# Side chains at the interface of a minibinder and an anti-sigma factor antagonist

A lone tyrosine, the only aromatic residue at the site, stood among the small, aliphatic and polar residues on one face of the target, a bacterial anti-sigma factor antagonist. Against this face lay a helical minibinder of 94 residues. Every complex described here was modeled, so the contacts and binding outcomes are predictions rather than measurements.

Target sequence: MNITSTLCNELAVVALEGDVDLRCSPALRKELLERTFERRDIVVDLSGVGYIDSSGIAGLVEAYQGARDNGTRFLLAAPSEPVLRVLRLARLDRVFTIVDSVEPLAAASPGEPLS

Starting binder sequence: HHLTPAERDAAEMAGRTRLVFSIAADFLEDQQERFPPDDRGELLALLRQGIADPGDLETLKRVRDVAKTLAPLRDLMAVLADFAQDAIEFVESQ

The predicted pose of the binder on its target:
């Protein structure tokens, strides 16, 4: 799994490529925690992710909770159908703000709430 | 022999329970300082029991009850408690 982190103005875009499993989850967790320490709004781009296990999902929940603690935004973008199905089975689709793509977030309307 | 619709539904609920409980257990492993240690340890043990036997009503009820007490601390605990309640109702309806 590859992690690419970029800043789009105030928004941290964390793009994932490949499967998220136990071997990769510590690196994902570390990247996301660093962004929450910086108090950045975060979007995780899931468009390159075909599979995510419980450890990867737990890392996303931890980052979500860190953003909640900070009062910052945390979103998931472009999950594949298999990843979205897993989130729905775990009832996390109602916890996470899930959007179709990163592009609108980089140009998000000032009047549009994210979560 | 093919599964009946009821057997397929039960297998699907068991799979969901294993998934939700695994996510919660992995989350709790990283939350040592955020939870009372006795409650965290008890819930981890219960989650592991439920992964091994997802239809066990006593385990599901204990997961629900402990997760409810922890729900004010973290949103995932509220999700876990609500899921465990639905799993209880599913098993009782069988």
């Amino acid at each position: 799994m590859n992690i690419t982190s970029t800043l789009c103005n105030e928004l941290a875009v964390v793009a994932l490529e490949g499967d998220v499993d136990l071997r990769c989850s510590p690196a994902l967790r570390k990247e996301l925690l660093e962004r929450t320490f910086e108090r950045r709004d975060i979007v995780v781009d899931l468009s390159g992710v075909g599979y995510i296990d419980s450890s990867g999902i737990a890392g996303l929940v931890e980052a979500y909770q860190g953003a909640r603690d900070n009062g910052t935004r945390f979103l998931l973008a472009a999950p594949s159908e298999p990843v979205l199905r897993v989130l729905r089975l775990a009832r996390l689709d109602r916890v996470f703000t899930i959007v179709d793509s990163v592009e609108p977030l980089a140009a998000a309307s000032p009047g549009e709430p994210l979560s | 022999h093919h599964l009946t619709p009821a057997e397929r539904d039960a297998a699907e609920m068991a799979g969901r329970t294993r998934l939700v409980f695994s996510i919660a257990a992995d989350f709790l492993e990283d939350q040592q300082e955020r939870f009372p240690p006795d409650d965290r340890g008890e819930l981890l043990a219960l989650l592991r029991q439920g992964i091994a036997d997802p239809g066990d009503l006593e385990t599901l009820k204990r997961v629900r009850d402990v997760a409810k007490t922890l729900a004010p601390l973290r949103d995932l605990m509220a999700v876990l408690a609500d899921f465990a309640q639905d799993a209880i109702e599913f098993v009782e309806s069988q």

In the starting design, the binder's first helix ran from target Leu89 and Ala90, past Ser54 and Ser55, to Arg29 and Glu62. Its fourth helix and loops met a largely polar rim that included target Tyr64, Gln65, Arg68, Asp69 and Arg91.

## The first helix and the target's serine pair

The first design carried Asp26→His in the binder's first helix, and the model rated it more likely to bind than the start. The aspartate had hydrogen-bonded to target Ser54 and to the backbone of Ser55, while also resting against Ser55. Histidine gave up those bonds in this model and lay against both serines. A largely neutral ring may have suited the spot because it costs less to shield from water than a carboxylate. His26 was carried forward.

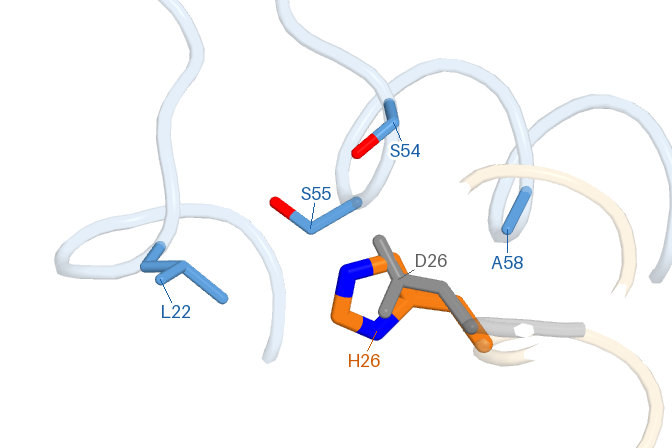
Binder Asp26→His, with the old side chain in gray, the new one in orange, and target Leu22, Ser54, Ser55 and Ala58 in blue. Here and below, any dashes link polar atoms that lie close in one sampled model; the text follows the consensus of the predictions, so the two can differ.

One turn along the helix, Asp30→Tyr made the binder more likely to bind, by the model, than the best design so far. Asp30 had formed a salt bridge with target Arg29, but it also sat near the like charge of Glu62. Tyrosine spread over target Arg29, Ala58, Gly59 and Glu62 and hydrogen-bonded to the backbone of Ser55. Alanine and glycine leave room on a helix surface, and filling that room while removing the repulsion probably outweighed the lost salt bridge. Tyr30 was kept.

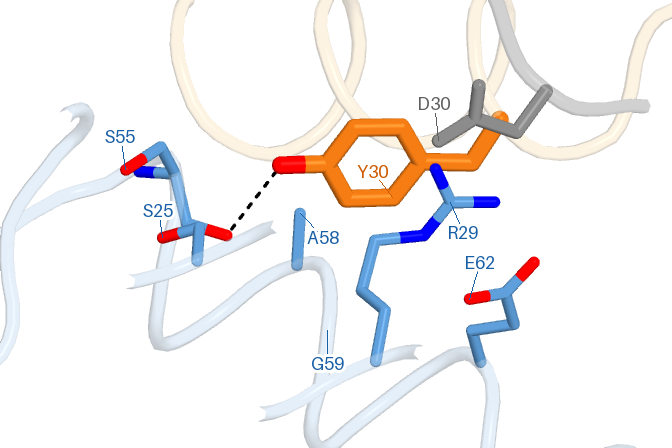
Binder Asp30→Tyr beside target Ser25, Arg29, Ser55, Ala58, Gly59 and Glu62.

## The polar rim and the central helix face

Asp86→Arg, in the binder's fourth helix, left the predicted likelihood of binding about the same. A salt bridge with target Arg91 gave way to a pairing of positive charges, although the side chains stayed in contact. Such tolerance of charge reversal suggested that the bridge contributed little, as is common where water screens charges. Asp86 stayed.

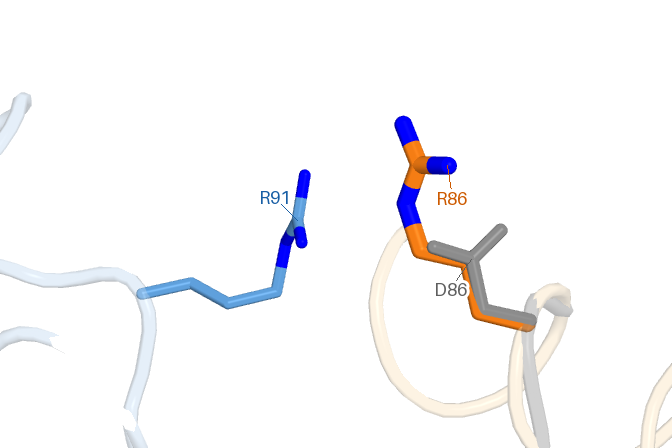
Binder Asp86→Arg next to target Arg91.

The next design combined Phe27→Tyr/Arg74→Ala, in the first helix and a loop respectively, and came out of the model more likely to bind. Tyrosine covered target Val61 and Glu62 just as phenylalanine had. Arg74 had leaned on target Gln65 and paired with Asp69, whereas alanine only grazed Gln65. These contacts did not explain the gain, and neither substitution could be credited alone. Both entered the best design so far.

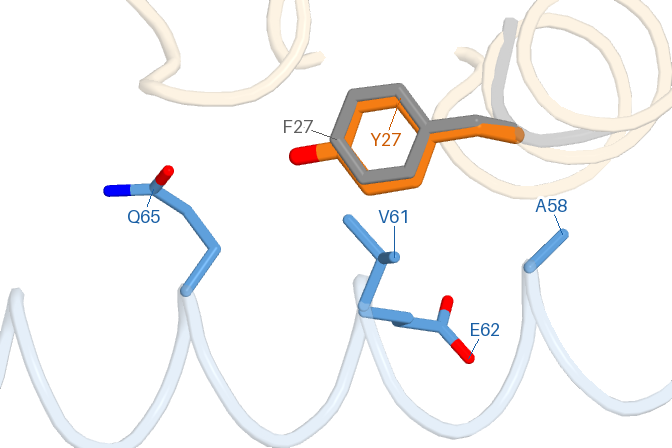
Binder Phe27→Tyr with target Ala58, Val61, Glu62 and Gln65.

With Ala74→Ser in that loop, the binder was about as likely to bind as before, by the model. Serine, like alanine, scarcely reached target Gln65, and its hydroxyl gained no partner on the target. Alanine was retained.

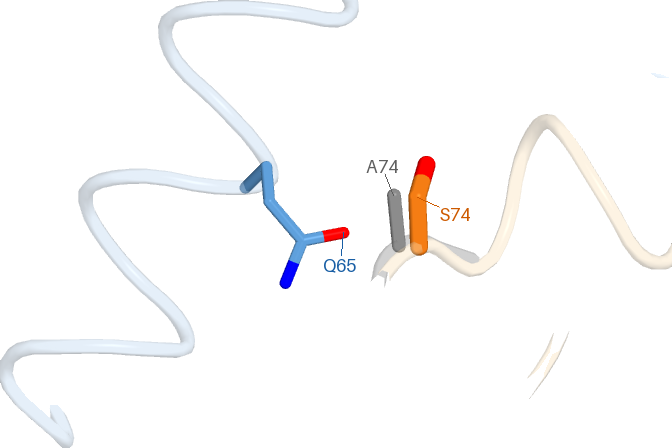
Binder Ala74→Ser near target Gln65.

Arg16→Gln, in the first helix, made no clear difference to the modeled chance of binding. Arginine had lain against target Leu89 and hydrogen-bonded to its backbone, close to the positive charge of Arg91. Glutamine preserved the bond but shed both the packing and the repulsion. The two effects may have canceled, or both may have been small. Arg16 remained.

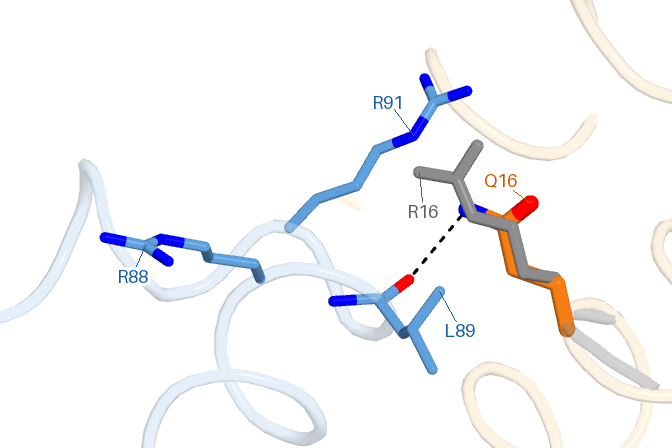
Binder Arg16→Gln alongside target Arg88, Leu89 and Arg91.

Farther along that helix, Tyr27→Met gave a design that the model judged less likely to bind. Methionine still touched target Val61 but exchanged Glu62 for Ala58. Binder Tyr30 also lost its contact with target Glu62, binder Gln31 lost its hydrogen bond to the same glutamate, and binder Asp75 no longer rested on target Tyr64.

New contacts, from binder His26 to target Ala58 and from binder Leu73 to target Gln65, evidently did not compensate. Since phenylalanine and tyrosine had both spanned Val61 and Glu62, a rigid ring may have supported this region better than a flexible chain. Tyr27 was kept.

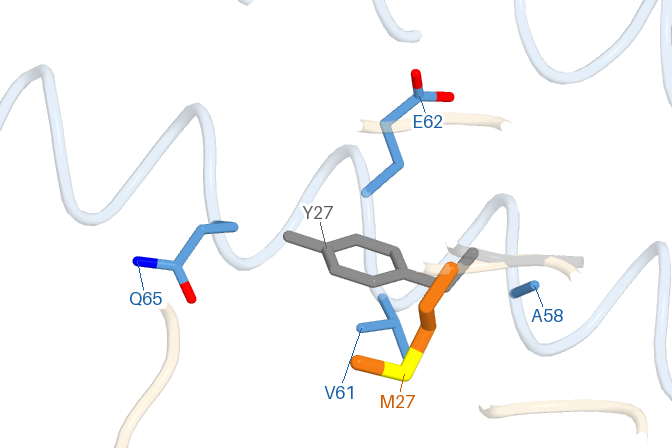
Binder Tyr27→Met facing target Ala58, Val61, Glu62 and Gln65.

Ser22→Asp/Asp86→Glu changed the first and fourth helices together, and binding was predicted to be about equally likely. Where Ser22 had only brushed target Ser54, aspartate settled against it and formed a hydrogen bond. Meanwhile binder His26 lost the bond to Ser54 that it made in the best design so far, so one partner seemed to replace another. Glu86 maintained the salt bridge to target Arg91 without the packing. Neither substitution was adopted.

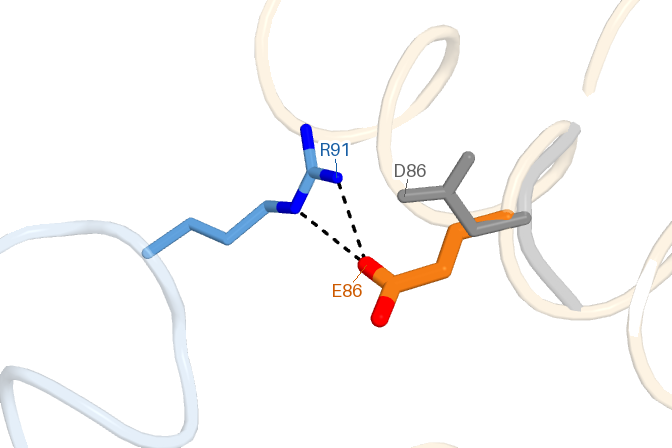
Binder Asp86→Glu beside target Arg91.

## Nonpolar contacts along the first helix

A design with Val20→Thr was neither more nor less likely to bind, by the model. Valine had sat against target Ala90, while the similarly shaped but more polar threonine made only glancing contact with Leu89 and Ala90. Binder Ile23 picked up a contact with target Leu92, which may have offset the loss. Val20 stayed.

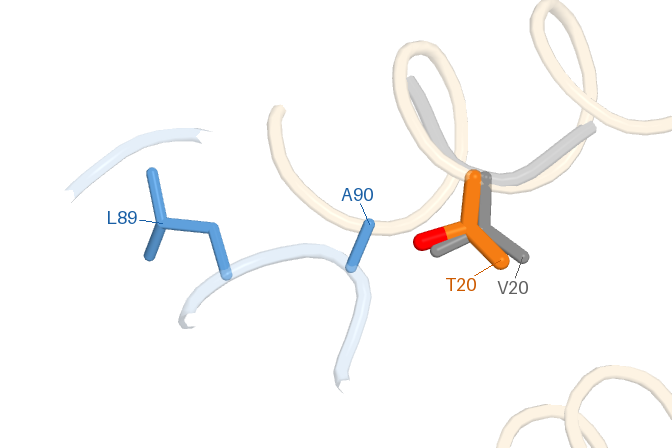
Binder Val20→Thr near target Leu89 and Ala90.

At the neighboring position, Leu19→Met left the computed likelihood of binding essentially unchanged. Leucine had covered target Val86, Leu89 and Ala90, and methionine held on to Val86 and Leu89. This nonpolar patch appeared to accept either hydrophobic shape, and leucine was retained.

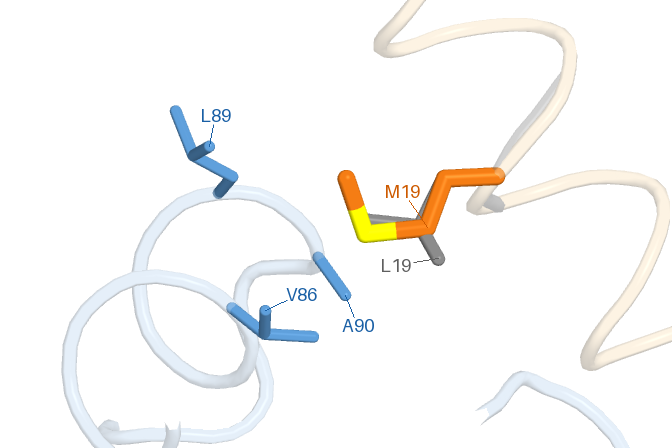
Binder Leu19→Met with target Val86, Leu89 and Ala90.

Tyr30→Trp produced a binder that the model found about as likely to bind as the best design so far. Tryptophan still covered target Arg29, Ala58 and Gly59. It lost the contact with Glu62 and lay against Ser55 without bonding to its backbone. The similar showing of the two rings suggested that covering this surface mattered more than the tyrosine's hydrogen bond. Tyr30 remained.

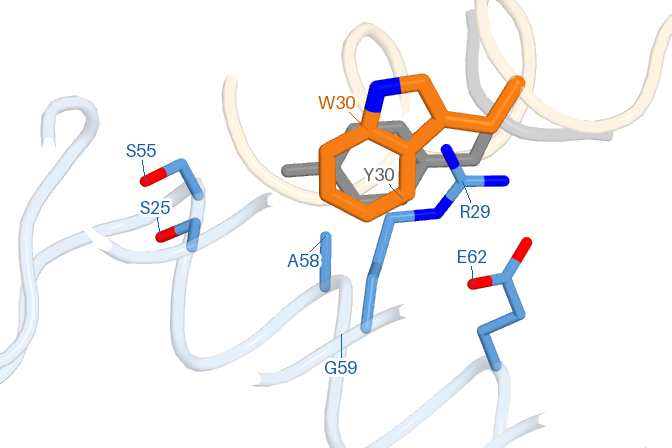
Binder Tyr30→Trp among target Ser25, Arg29, Ser55, Ala58, Gly59 and Glu62.

## The edges of the interface

In the binder's third helix, Leu73→Lys had no appreciable effect on how likely the model considered binding. Both side chains lay at the very limit of contact with target Gln65, so the added charge apparently had little to act on. The substitution was set aside.

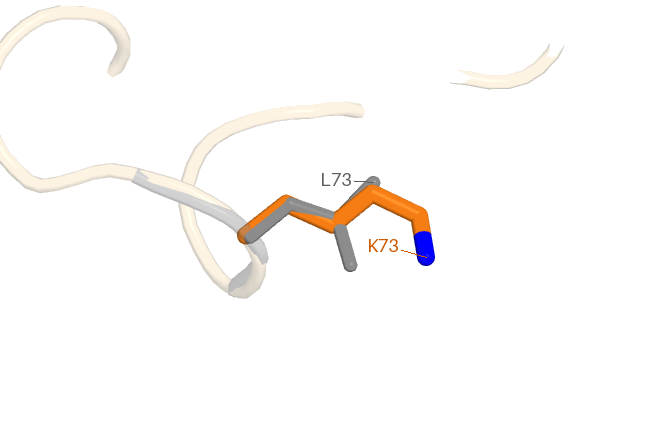
Binder Leu73→Lys, with no target residue near enough to be drawn.

Arg34→Lys/Asp75→Thr, in a loop and the fourth helix, yielded much the same predicted chance of binding. Lysine preserved the salt bridge to target Asp69. Asp75 had hydrogen-bonded to target Tyr64 and formed a salt bridge with Arg68, whereas threonine hydrogen-bonded to Arg68 and touched Val95. Packing against Tyr64 and a backbone hydrogen bond with target Gln65 persisted. The exchanges may have been roughly even, and neither substitution was carried forward.

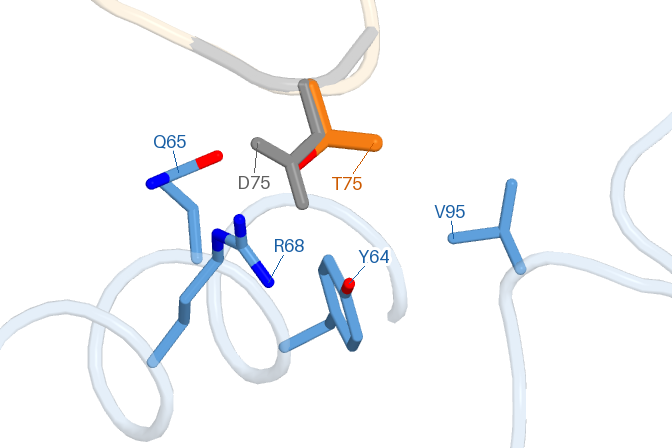
Binder Asp75→Thr beside target Tyr64, Gln65, Arg68 and Val95.

Asp75→Ile, made alone, left the design about as likely to bind in the model. Isoleucine could form neither the hydrogen bond to target Tyr64 nor the salt bridge to Arg68, yet it still lay against Tyr64 and kept the backbone bond with Gln65. The aspartate's polar side-chain contacts therefore seemed dispensable, although Asp75 stayed.

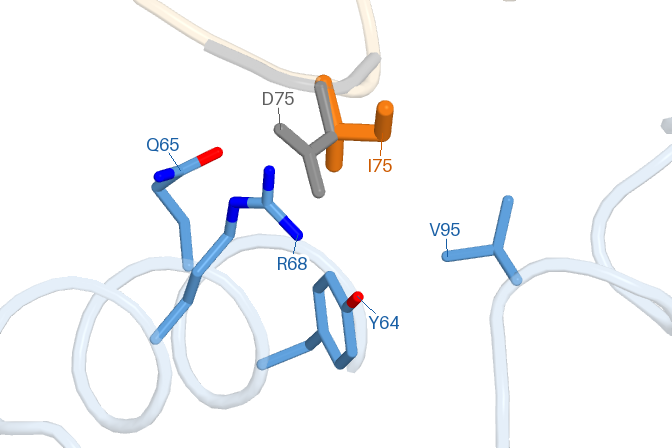
Binder Asp75→Ile with target Tyr64, Gln65, Arg68 and Val95.

When the fourth helix carried Asp75→Gln/Asp86→Trp, the modeled likelihood of binding again held steady. Glutamine made the same contacts with target Tyr64 and Gln65 as isoleucine had, and tryptophan rested against target Arg91. The salt bridges to Arg68 and Arg91 were now absent together, supporting the inference that they were not essential. Both aspartates were retained.

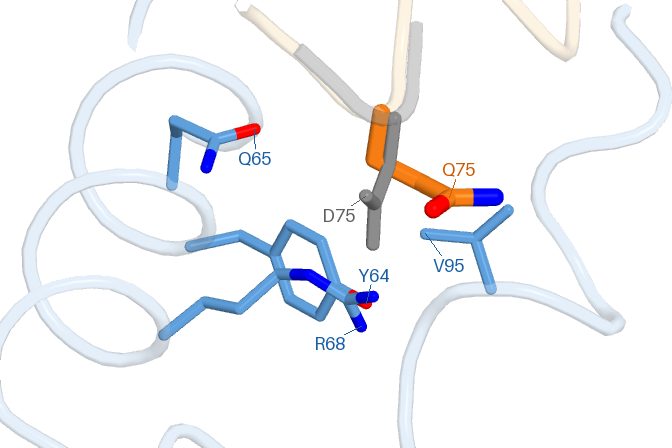
Binder Asp75→Gln near target Tyr64, Gln65, Arg68 and Val95.

Back in the first helix, Arg16→Leu was, by the model, about as likely to bind as the best design so far. Leucine stayed against target Leu89 and removed the charge near Arg91, but the hydrogen bond to the Leu89 backbone disappeared, as did the contact of binder Val20 with target Ala90. Glutamine had kept the bond and leucine the packing, with similar results, so neither interaction appeared indispensable. Arg16 was kept.

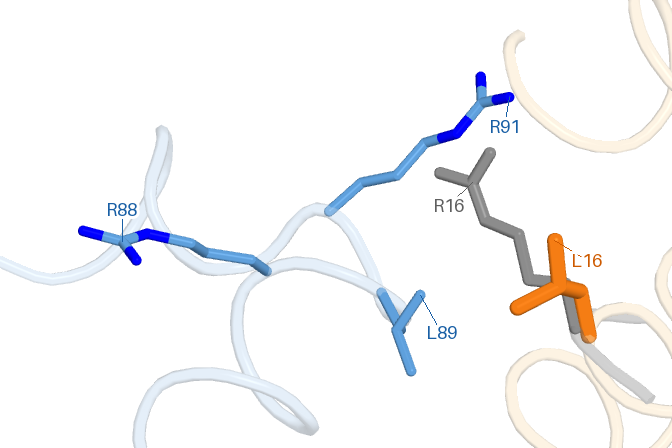
Binder Arg16→Leu alongside target Arg88, Leu89 and Arg91.

## The interface as a whole

The best design overall carried Asp26→His/Phe27→Tyr/Asp30→Tyr/Arg74→Ala, and the model rated it far more likely to bind than the start, with a confidently predicted interface.

Final binder sequence: HHLTPAERDAAEMAGRTRLVFSIAAHYLEYQQERFPPDDRGELLALLRQGIADPGDLETLKRVRDVAKTLAPLADLMAVLADFAQDAIEFVESQ

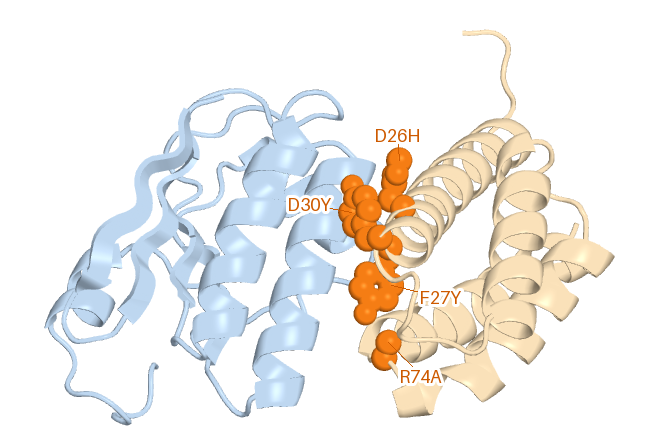
The whole final complex, with the target in pale blue, the binder in pale orange, and the side chains that differ from the start as orange spheres.

The predictions favored a cluster of rings on the binder's first helix: histidine at position 26 against target Ser54 and Ser55, an aromatic residue at 27 across Val61 and Glu62, and tyrosine or tryptophan at 30 over Arg29, Ala58 and Gly59. A small residue sufficed at binder position 74, though its effect was never separated from that of Tyr27. Binder Leu19, Val20, Ile23 and Leu76 supplied the surrounding nonpolar contacts; the first two tolerated conservative substitutions, and the others were not varied.

At the edges, binder positions 16, 73, 75 and 86 accepted quite different side chains without a clear predicted gain or loss. The choices to avoid, by the model, were aspartate at 26 or 30 and methionine in place of the ring at 27. Above all, the predictions favored broad, largely uncharged rings laid over the target's helix from Ser54 to Glu62.